# A nanobody interface with Gp62

The starting design was a 124-residue nanobody (VHH) that sat with all three CDR loops against a helix of its target, Gp62, and reached into nearby target loops. All structures and binding effects described here came from computation, and none was measured in an experiment.

Target sequence: MVYRSRMNTPSQLSPFETLCLAVSLCDSQADFARRVGVSPQAASNWIKRDRRAPIEACPFVERAVDDPRVVCETLRPDYQGWVVLRQLMLRGDESLREQKELAG

Starting design: QVQLQESGGGLVQPGGSLRLSCAASGFDIDNSAMSWVRQAPEKGLEWVSTIIVQLGSIYYKDSVKGRFTVSRDNAKNTLYLQMNSLKPEDAAQYYCARTHNFDNPRSVGNIDLRGQGTQVTVSS

Predicted complex (target, then binder):
Amino acid sequence: MVYRSRMNTPSQLSPFETLCLAVSLCDSQADFARRVGVSPQAASNWIKRDRRAPIEACPFVERAVDDPRVVCETLRPDYQGWVVLRQLMLRGDESLREQKELAG
Amino acid sequence: QVQLQESGGGLVQPGGSLRLSCAASGFDIDNSAMSWVRQAPEKGLEWVSTIIVQLGSIYYKDSVKGRFTVSRDNAKNTLYLQMNSLKPEDAAQYYCARTHNFDNPRSVGNIDLRGQGTQVTVSS
């Protein structure tokens, strides 16, 4: 049995349901687009056409809302590279902290 | 300004009907999960129904299914609850609420906005 089998349970949100939740946590679809840093048309296409966020936008969607159900891994569970991308982000943050400490 | 305003409550006899309204301002109800919840005196908050327009989903508490109907008027940004065949156990303060219960739509949890409520009284 795989720990990720809970991803197939009725309580787990699909990528589209996760995207809709993210929009609902903003004041409007336009506000969602603004927070994520995309055009209103791009946000509309994700909802109406693609029914999922693109992989490259997921970190920005996650940061735009503060909800543990809306993360890269739930927005795009089909992408296998989230662990690597999070490690690269952590390494970049450590370098920035080291630079600030040397300046101080 | 983000707010919800309920209206349409009143006094009816058992078997009567009421239509509640919930006018929303400052956000689009079609982009949200919207619920009707109710509270009888000295009782906790009870979930009644949820609509998630983007998902095409409507949920009802079992005891009101077939008697209550949720609808909306997008042009007026207003949610409605049509209540038919009212029973004494339906008497309560009714609230509409914006919620984020996409994974648990039959719940009173995760309400981030609700109005002042409107009183429904059913006298026998």

Residues are numbered sequentially along each chain, without an antibody numbering scheme, and belong to the binder unless marked as the target's. In CDR1, N31 rested on target V23. In CDR2, Q54 met target C20, and L55 lay across target F16, E17 and C20. CDR3 placed H100 against target S24, L25 and R69, F102 over target L13, C20, L21 and S24, and D103 beside target L13 and R69.

Each variant was made from, and compared with, the best design up to that point, called the parent sequence.

## CDR1 and CDR3 along the target helix

The first variant carried S32->E, at a CDR1 serine that only grazed target S24. After this substitution, the binder was predicted to bind far more loosely. No reliable bound arrangement emerged, so the glutamate's contacts were unknown. A longer, charged side chain may have been hard to accommodate so close to the target surface.

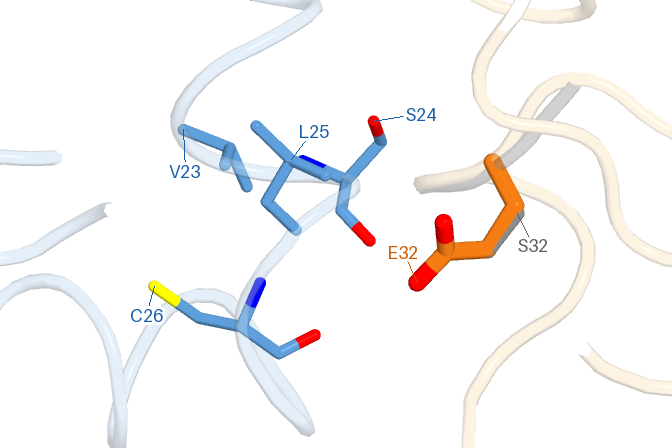
S32->E overlaid on the parent's pose near target V23, S24, L25 and C26, with the old side chain in gray, the new one in orange and target residues in blue. Throughout, dashed lines are the polar contacts of just the one model drawn; the discussion ignores those that don't recur across predictions.

The next variant combined F102->L, D103->Q and N110->W. F102 had covered target L13, C20, L21 and S24, D103 had touched target L13 and formed a salt bridge with target R69, and N110 had made no lasting contact. Together the substitutions severely compromised predicted affinity, and the binder could not be placed with confidence. Losing both an aromatic ring and a charge pair was a plausible cause, although the effects could not be separated.

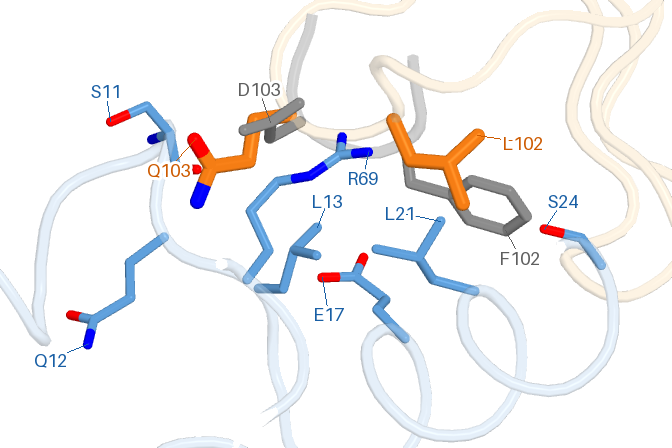
F102->L and D103->Q overlaid on the parent's pose, with target L13, L21, S24 and R69.

N31->S shortened the CDR1 residue that rested on target V23. Computed binding strength was far lower than for the parent sequence, with no dependable pose. Serine was perhaps too small to reach the valine and cover its nonpolar surface.

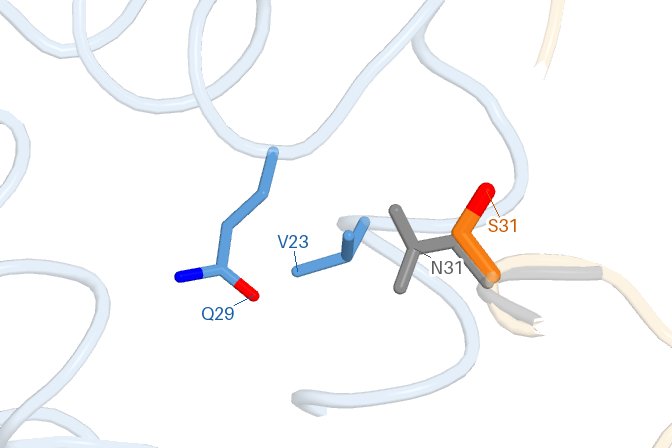
N31->S superimposed on the parent's pose beside target V23 and Q29.

H100->D replaced a histidine that lay against target S24 and L25, hydrogen-bonded to that serine and made a backbone hydrogen bond to target R69. The binder with this substitution was predicted to underperform the parent sequence by a wide margin. Its position on the target was uncertain. The shorter aspartate probably could not cover the surface that the histidine ring had.

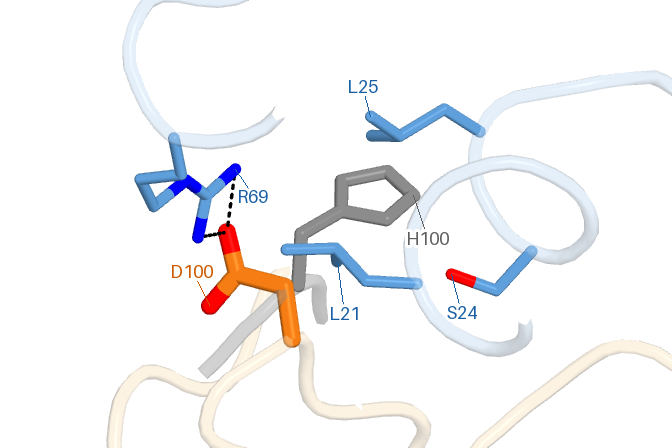
H100->D with target L21, S24, L25 and R69.

N31->Y, H100->Y and F102->D were then made together. N31 had touched target V23, H100 had engaged target S24, L25 and R69, and F102 had covered the patch around target L13 and L21. With these changes, modelled binding went down sharply, and no convincing complex formed. Burying a carboxylate against leucines is generally costly, which made D102 a suspect, but either tyrosine could also have contributed.

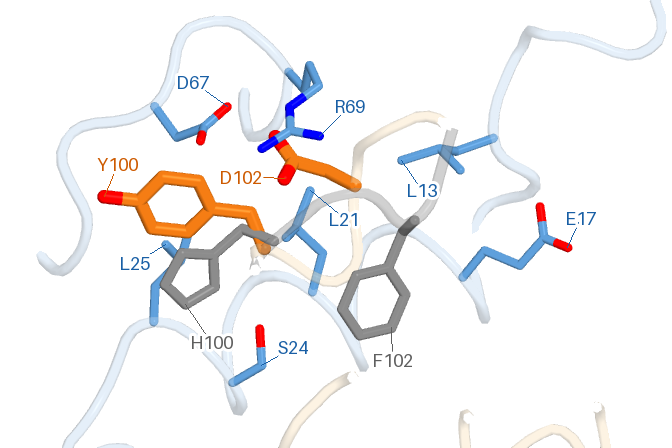
H100->Y and F102->D laid over the parent's pose, with target L13, L21, S24, L25 and R69.

D103->Q was next made alone, at the aspartate that touched target L13 and paired with target R69. After this substitution, the binder was expected to bind much more weakly, and its placement was unresolved. Glutamine can form hydrogen bonds but carries no charge, so the result suggested that the arginine needed an acidic partner here.

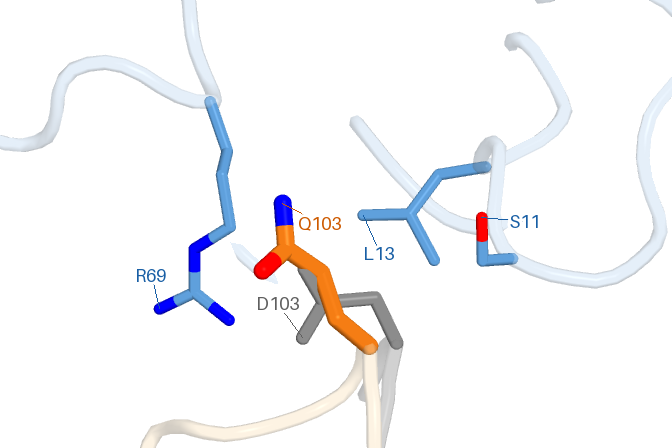
D103->Q overlaid on the parent's pose near target S11, L13 and R69.

N110->V changed a CDR3 residue with no persistent target contact. The substitution greatly reduced predicted affinity and left no trustworthy pose. Contacts with the target did not explain this, though an effect on the shape of CDR3 was possible.

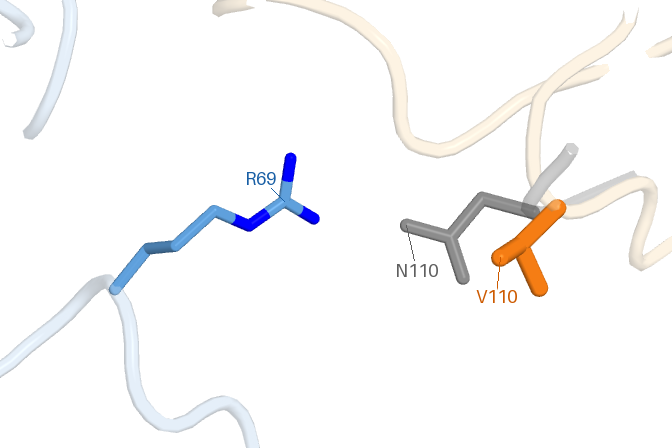
N110->V superimposed on the parent's pose, with target R69.

## The helix face from target E17 to S24

S57->K altered a CDR2 serine that had no regular contact with the target. Predicted binding strength was higher than for the parent sequence. The lysine formed a salt bridge with target E17, probably because its long, positively charged side chain spanned a gap that serine could not. S57->K was carried forward.

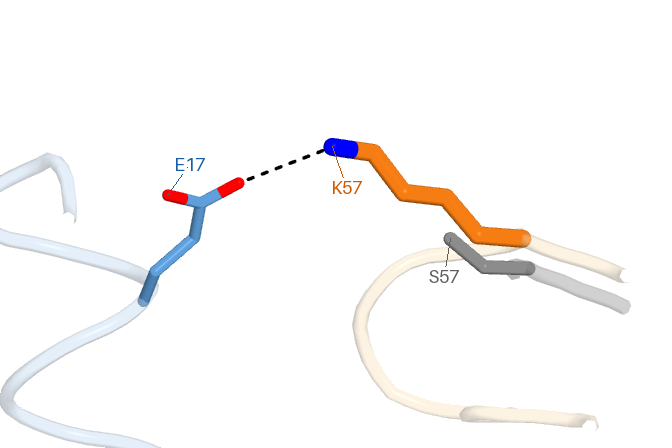
S57->K with target E17.

N31->I followed, at an asparagine that in the new parent sequence only brushed target S24 and Q29. The binder with N31->I was predicted to outbind its parent. The isoleucine settled against target V23, S24 and S28. Elsewhere, binder D28 gained a backbone-to-backbone hydrogen bond with target D27, while H100 stopped packing against target S24. A branched, nonpolar side chain seemed to suit the surface around the valine better than asparagine or serine. N31->I joined S57->K in the parent sequence.

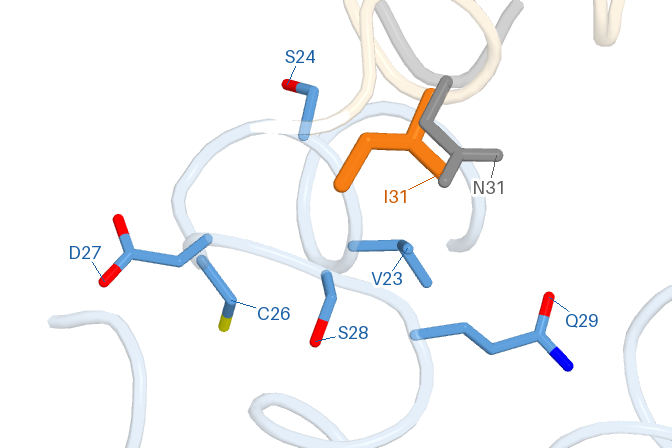
N31->I among target V23, S24, D27, S28 and Q29.

Another variant combined Q54->M, F102->W and D103->E. Q54 had touched target C20, F102 had covered target L13, C20, L21 and S24, and D103 had met target L13 and paired with target R69. When these substitutions were made, computed binding went up.

M54 reached target V23 and I47 as well as C20, and W102 covered the same residues as the phenylalanine had. E103 kept the aspartate's contacts, including the salt bridge, and also lay against target R69. H100 lost its hydrogen bond to target S24. Fuller nonpolar packing with the charge pair preserved was a reasonable explanation, but no single substitution could be credited. All three were carried forward.

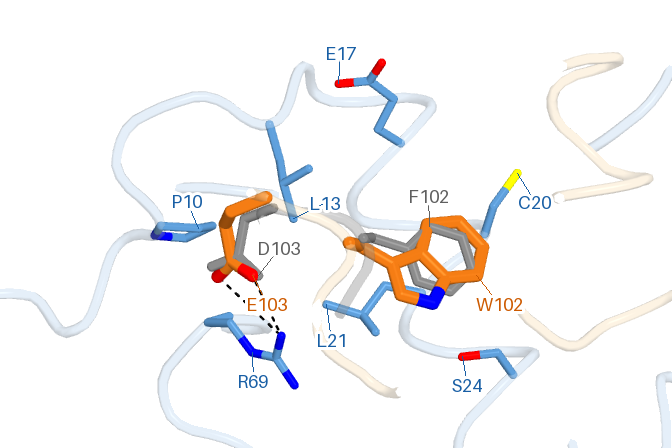
F102->W and D103->E with target L13, C20, L21, S24 and R69.

H100->Y, N101->D and W102->N rewrote a continuous stretch of CDR3. H100 had rested on target L25 with a backbone hydrogen bond to target R69, N101 had skimmed that arginine, and W102 had covered the patch around target L21. After these substitutions, the binder was predicted to hold the target far more loosely, with no well-defined pose. As in the earlier variants that removed the ring at 102, lost aromatic packing was a likely factor, but the accompanying changes prevented a firm assignment.

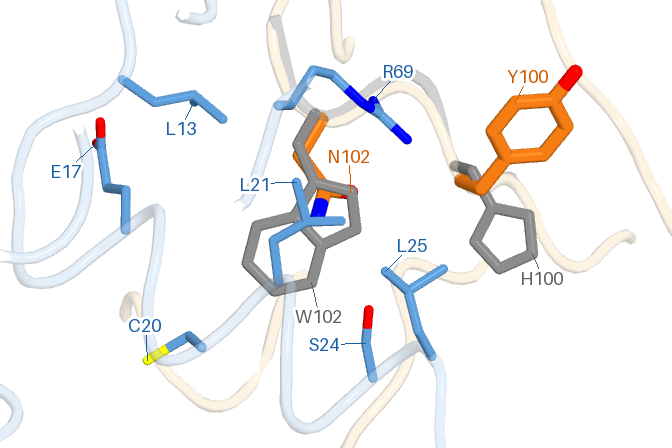
W102->N and H100->Y laid over the parent's pose, with target L13, C20, L21, L25 and R69.

I31->F, M54->S and I58->T came together in CDR1 and CDR2. I31 had contacted target V23, S24 and S28, M54 had contacted target C20, V23 and I47, and I58 had no consistent target partner. The combination heavily compromised modelled affinity, and the new contacts could not be established. Serine may have left the methionine's site uncovered, or phenylalanine may have crowded position 31. An indirect effect of T58 could not be excluded.

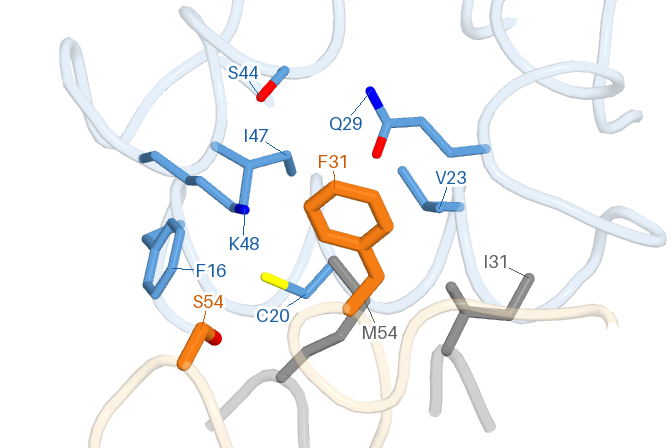
I31->F and M54->S with target F16, C20, V23, Q29 and I47.

## The edge near target S24 and R69

N101->L replaced an asparagine in only glancing contact with target R69. Predicted binding strength was far below that of the parent sequence, and the binder had no clear position on the target. So light a contact did not account for the loss. The asparagine may instead have helped shape the loop between H100 and W102.

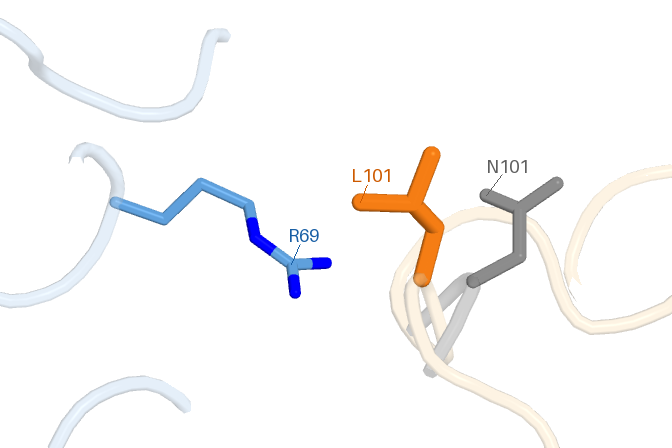
N101->L overlaid on the parent's pose beside target R69.

S32->R, N101->D and N110->G changed residues at the margin, where S32 grazed target S24 and both asparagines lightly touched target R69. This binder fell well short of the parent sequence in predicted binding. R32 lay against target S24 and hydrogen-bonded to its backbone, D101 still skimmed target R69, and G110 made no stable contact. However, H100 lost its packing against target L25, and E103 lost its salt bridge to target R69. The substitutions seemed to have disturbed CDR3 at a cost that the arginine's new contacts did not repay.

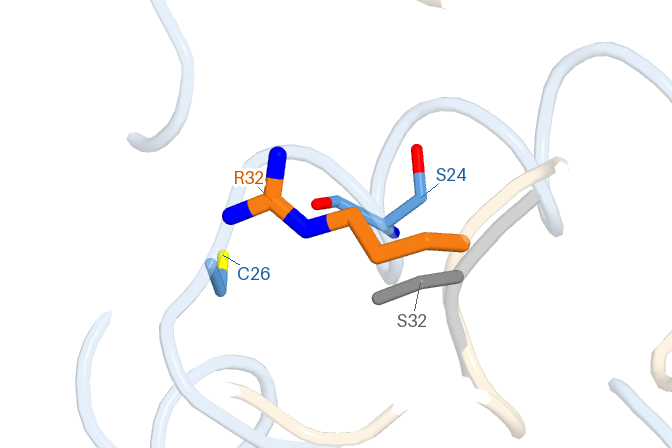
S32->R with target S24 and C26.

N101->G removed the side chain at the position that brushed target R69. With this substitution alone, expected binding dropped steeply. The glycine still touched the arginine lightly, so the contacts offered no explanation. Since both leucine and the flexible glycine fared badly, a specific role for asparagine in supporting the loop seemed plausible.

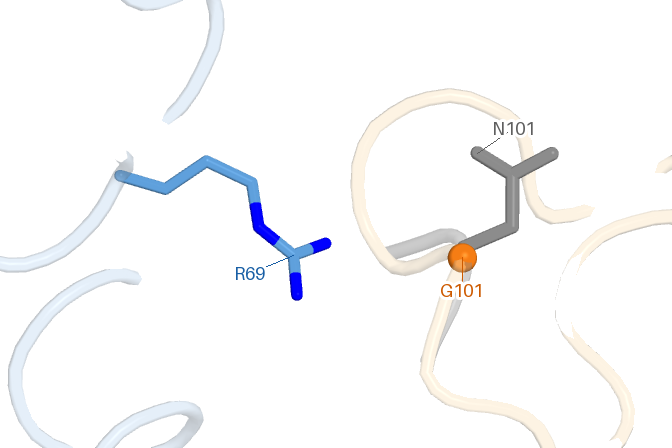
N101->G beside target R69.

S32->N modestly enlarged the serine that grazed target S24. After this substitution, the binder was predicted to bind about as before. The asparagine made the same faint contact, suggesting that the position tolerated a small, neutral, polar residue more readily than a long, charged one. The parent sequence kept S32.

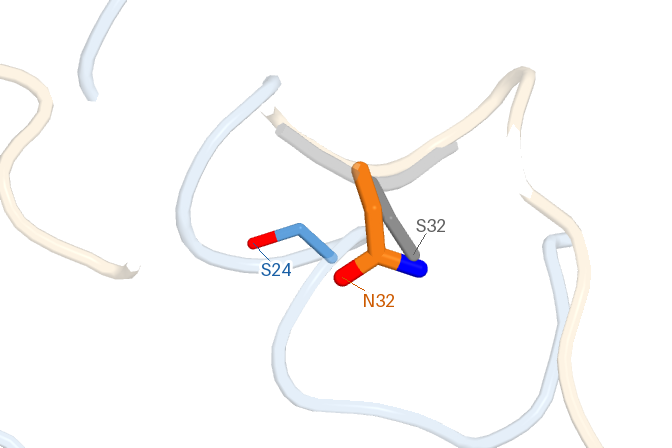
S32->N beside target S24.

H100->D was made again, now in a parent sequence whose histidine rested on target L25 and made a backbone hydrogen bond to target R69. The substitution lowered predicted affinity. D100 kept the backbone bond and added a salt bridge to the arginine, but no longer packed against target L25. The extra charge pair apparently did not make up for the ring's packing, consistent with the earlier result for this substitution.

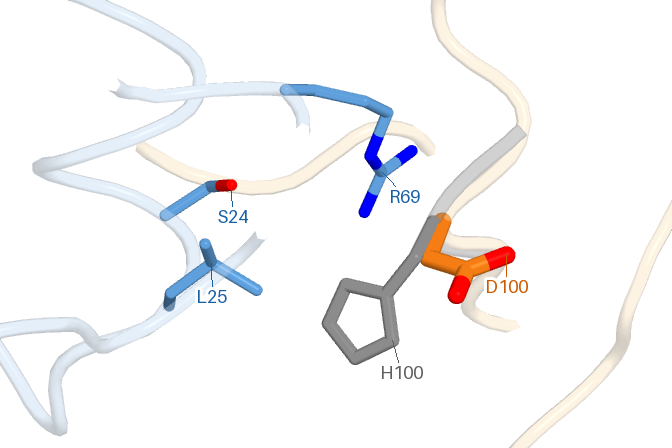
H100->D with target S24, L25 and R69.

## CDR2 beside target F16

L55->N replaced the leucine lying across target F16, E17 and C20 with a polar residue of similar size. Computed binding strength was much lower than for the parent sequence, and no credible pose was found. The amide was probably a poor match for the nonpolar surface that leucine had covered.

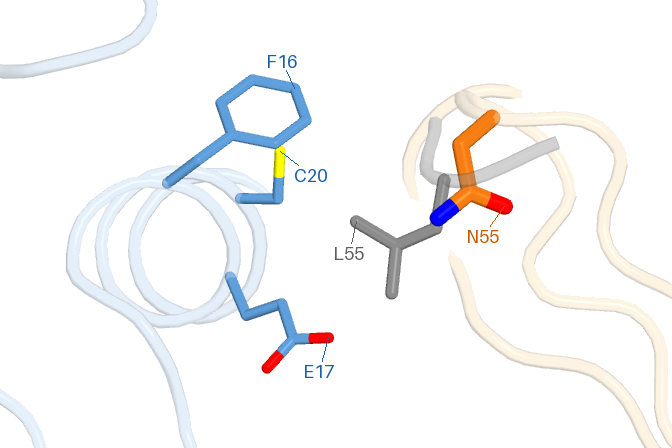
L55->N superimposed on the parent's pose, with target F16, E17 and C20.

## The whole interface

The best design overall carried N31->I, Q54->M, S57->K, F102->W and D103->E. It was predicted to bind far better than the starting design, and its interface was modelled with confidence.

Final design: QVQLQESGGGLVQPGGSLRLSCAASGFDIDISAMSWVRQAPEKGLEWVSTIIVMLGKIYYKDSVKGRFTVSRDNAKNTLYLQMNSLKPEDAAQYYCARTHNWENPRSVGNIDLRGQGTQVTVSS

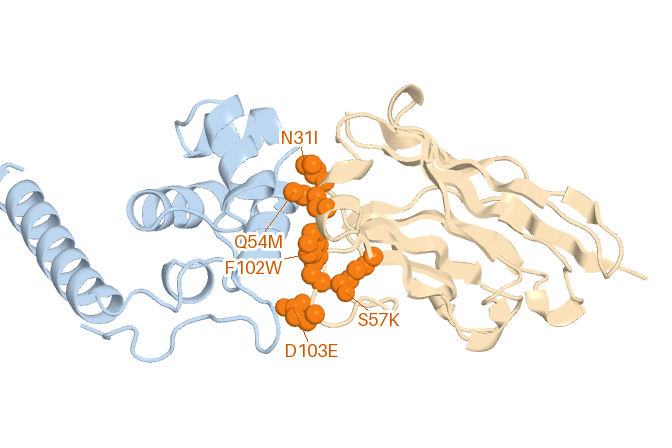
The whole final complex, with the target in pale blue, the binder in pale orange and side chains that differ from the start as orange spheres.

The predictions favored a binder that covered the Gp62 helix with nonpolar side chains. These were a branched aliphatic residue at 31 against target V23, methionine at 54 reaching target C20, V23 and I47, leucine at 55 beside target F16, and an aromatic ring at 102 over target L13, C20, L21 and S24. Single substitutions supported the choices at 31 and 55, whereas 54 and 102 were only ever changed in combinations.

Around that core, the predictions favored histidine at 100 against target L25, an acidic residue at 103 paired with target R69, and lysine at 57. The lysine's salt bridge to target E17 appeared when it was introduced, but was not among the final design's established contacts. A backbone hydrogen bond between binder D28 and target D27 completed the CDR1 side.

The predictions disfavored small or polar replacements in the nonpolar core, loss of the charge at 103, aspartate at 100 and long, charged side chains at 32. They also favored keeping N101 and N110, where single substitutions sharply reduced predicted binding even though both residues had little contact with the target.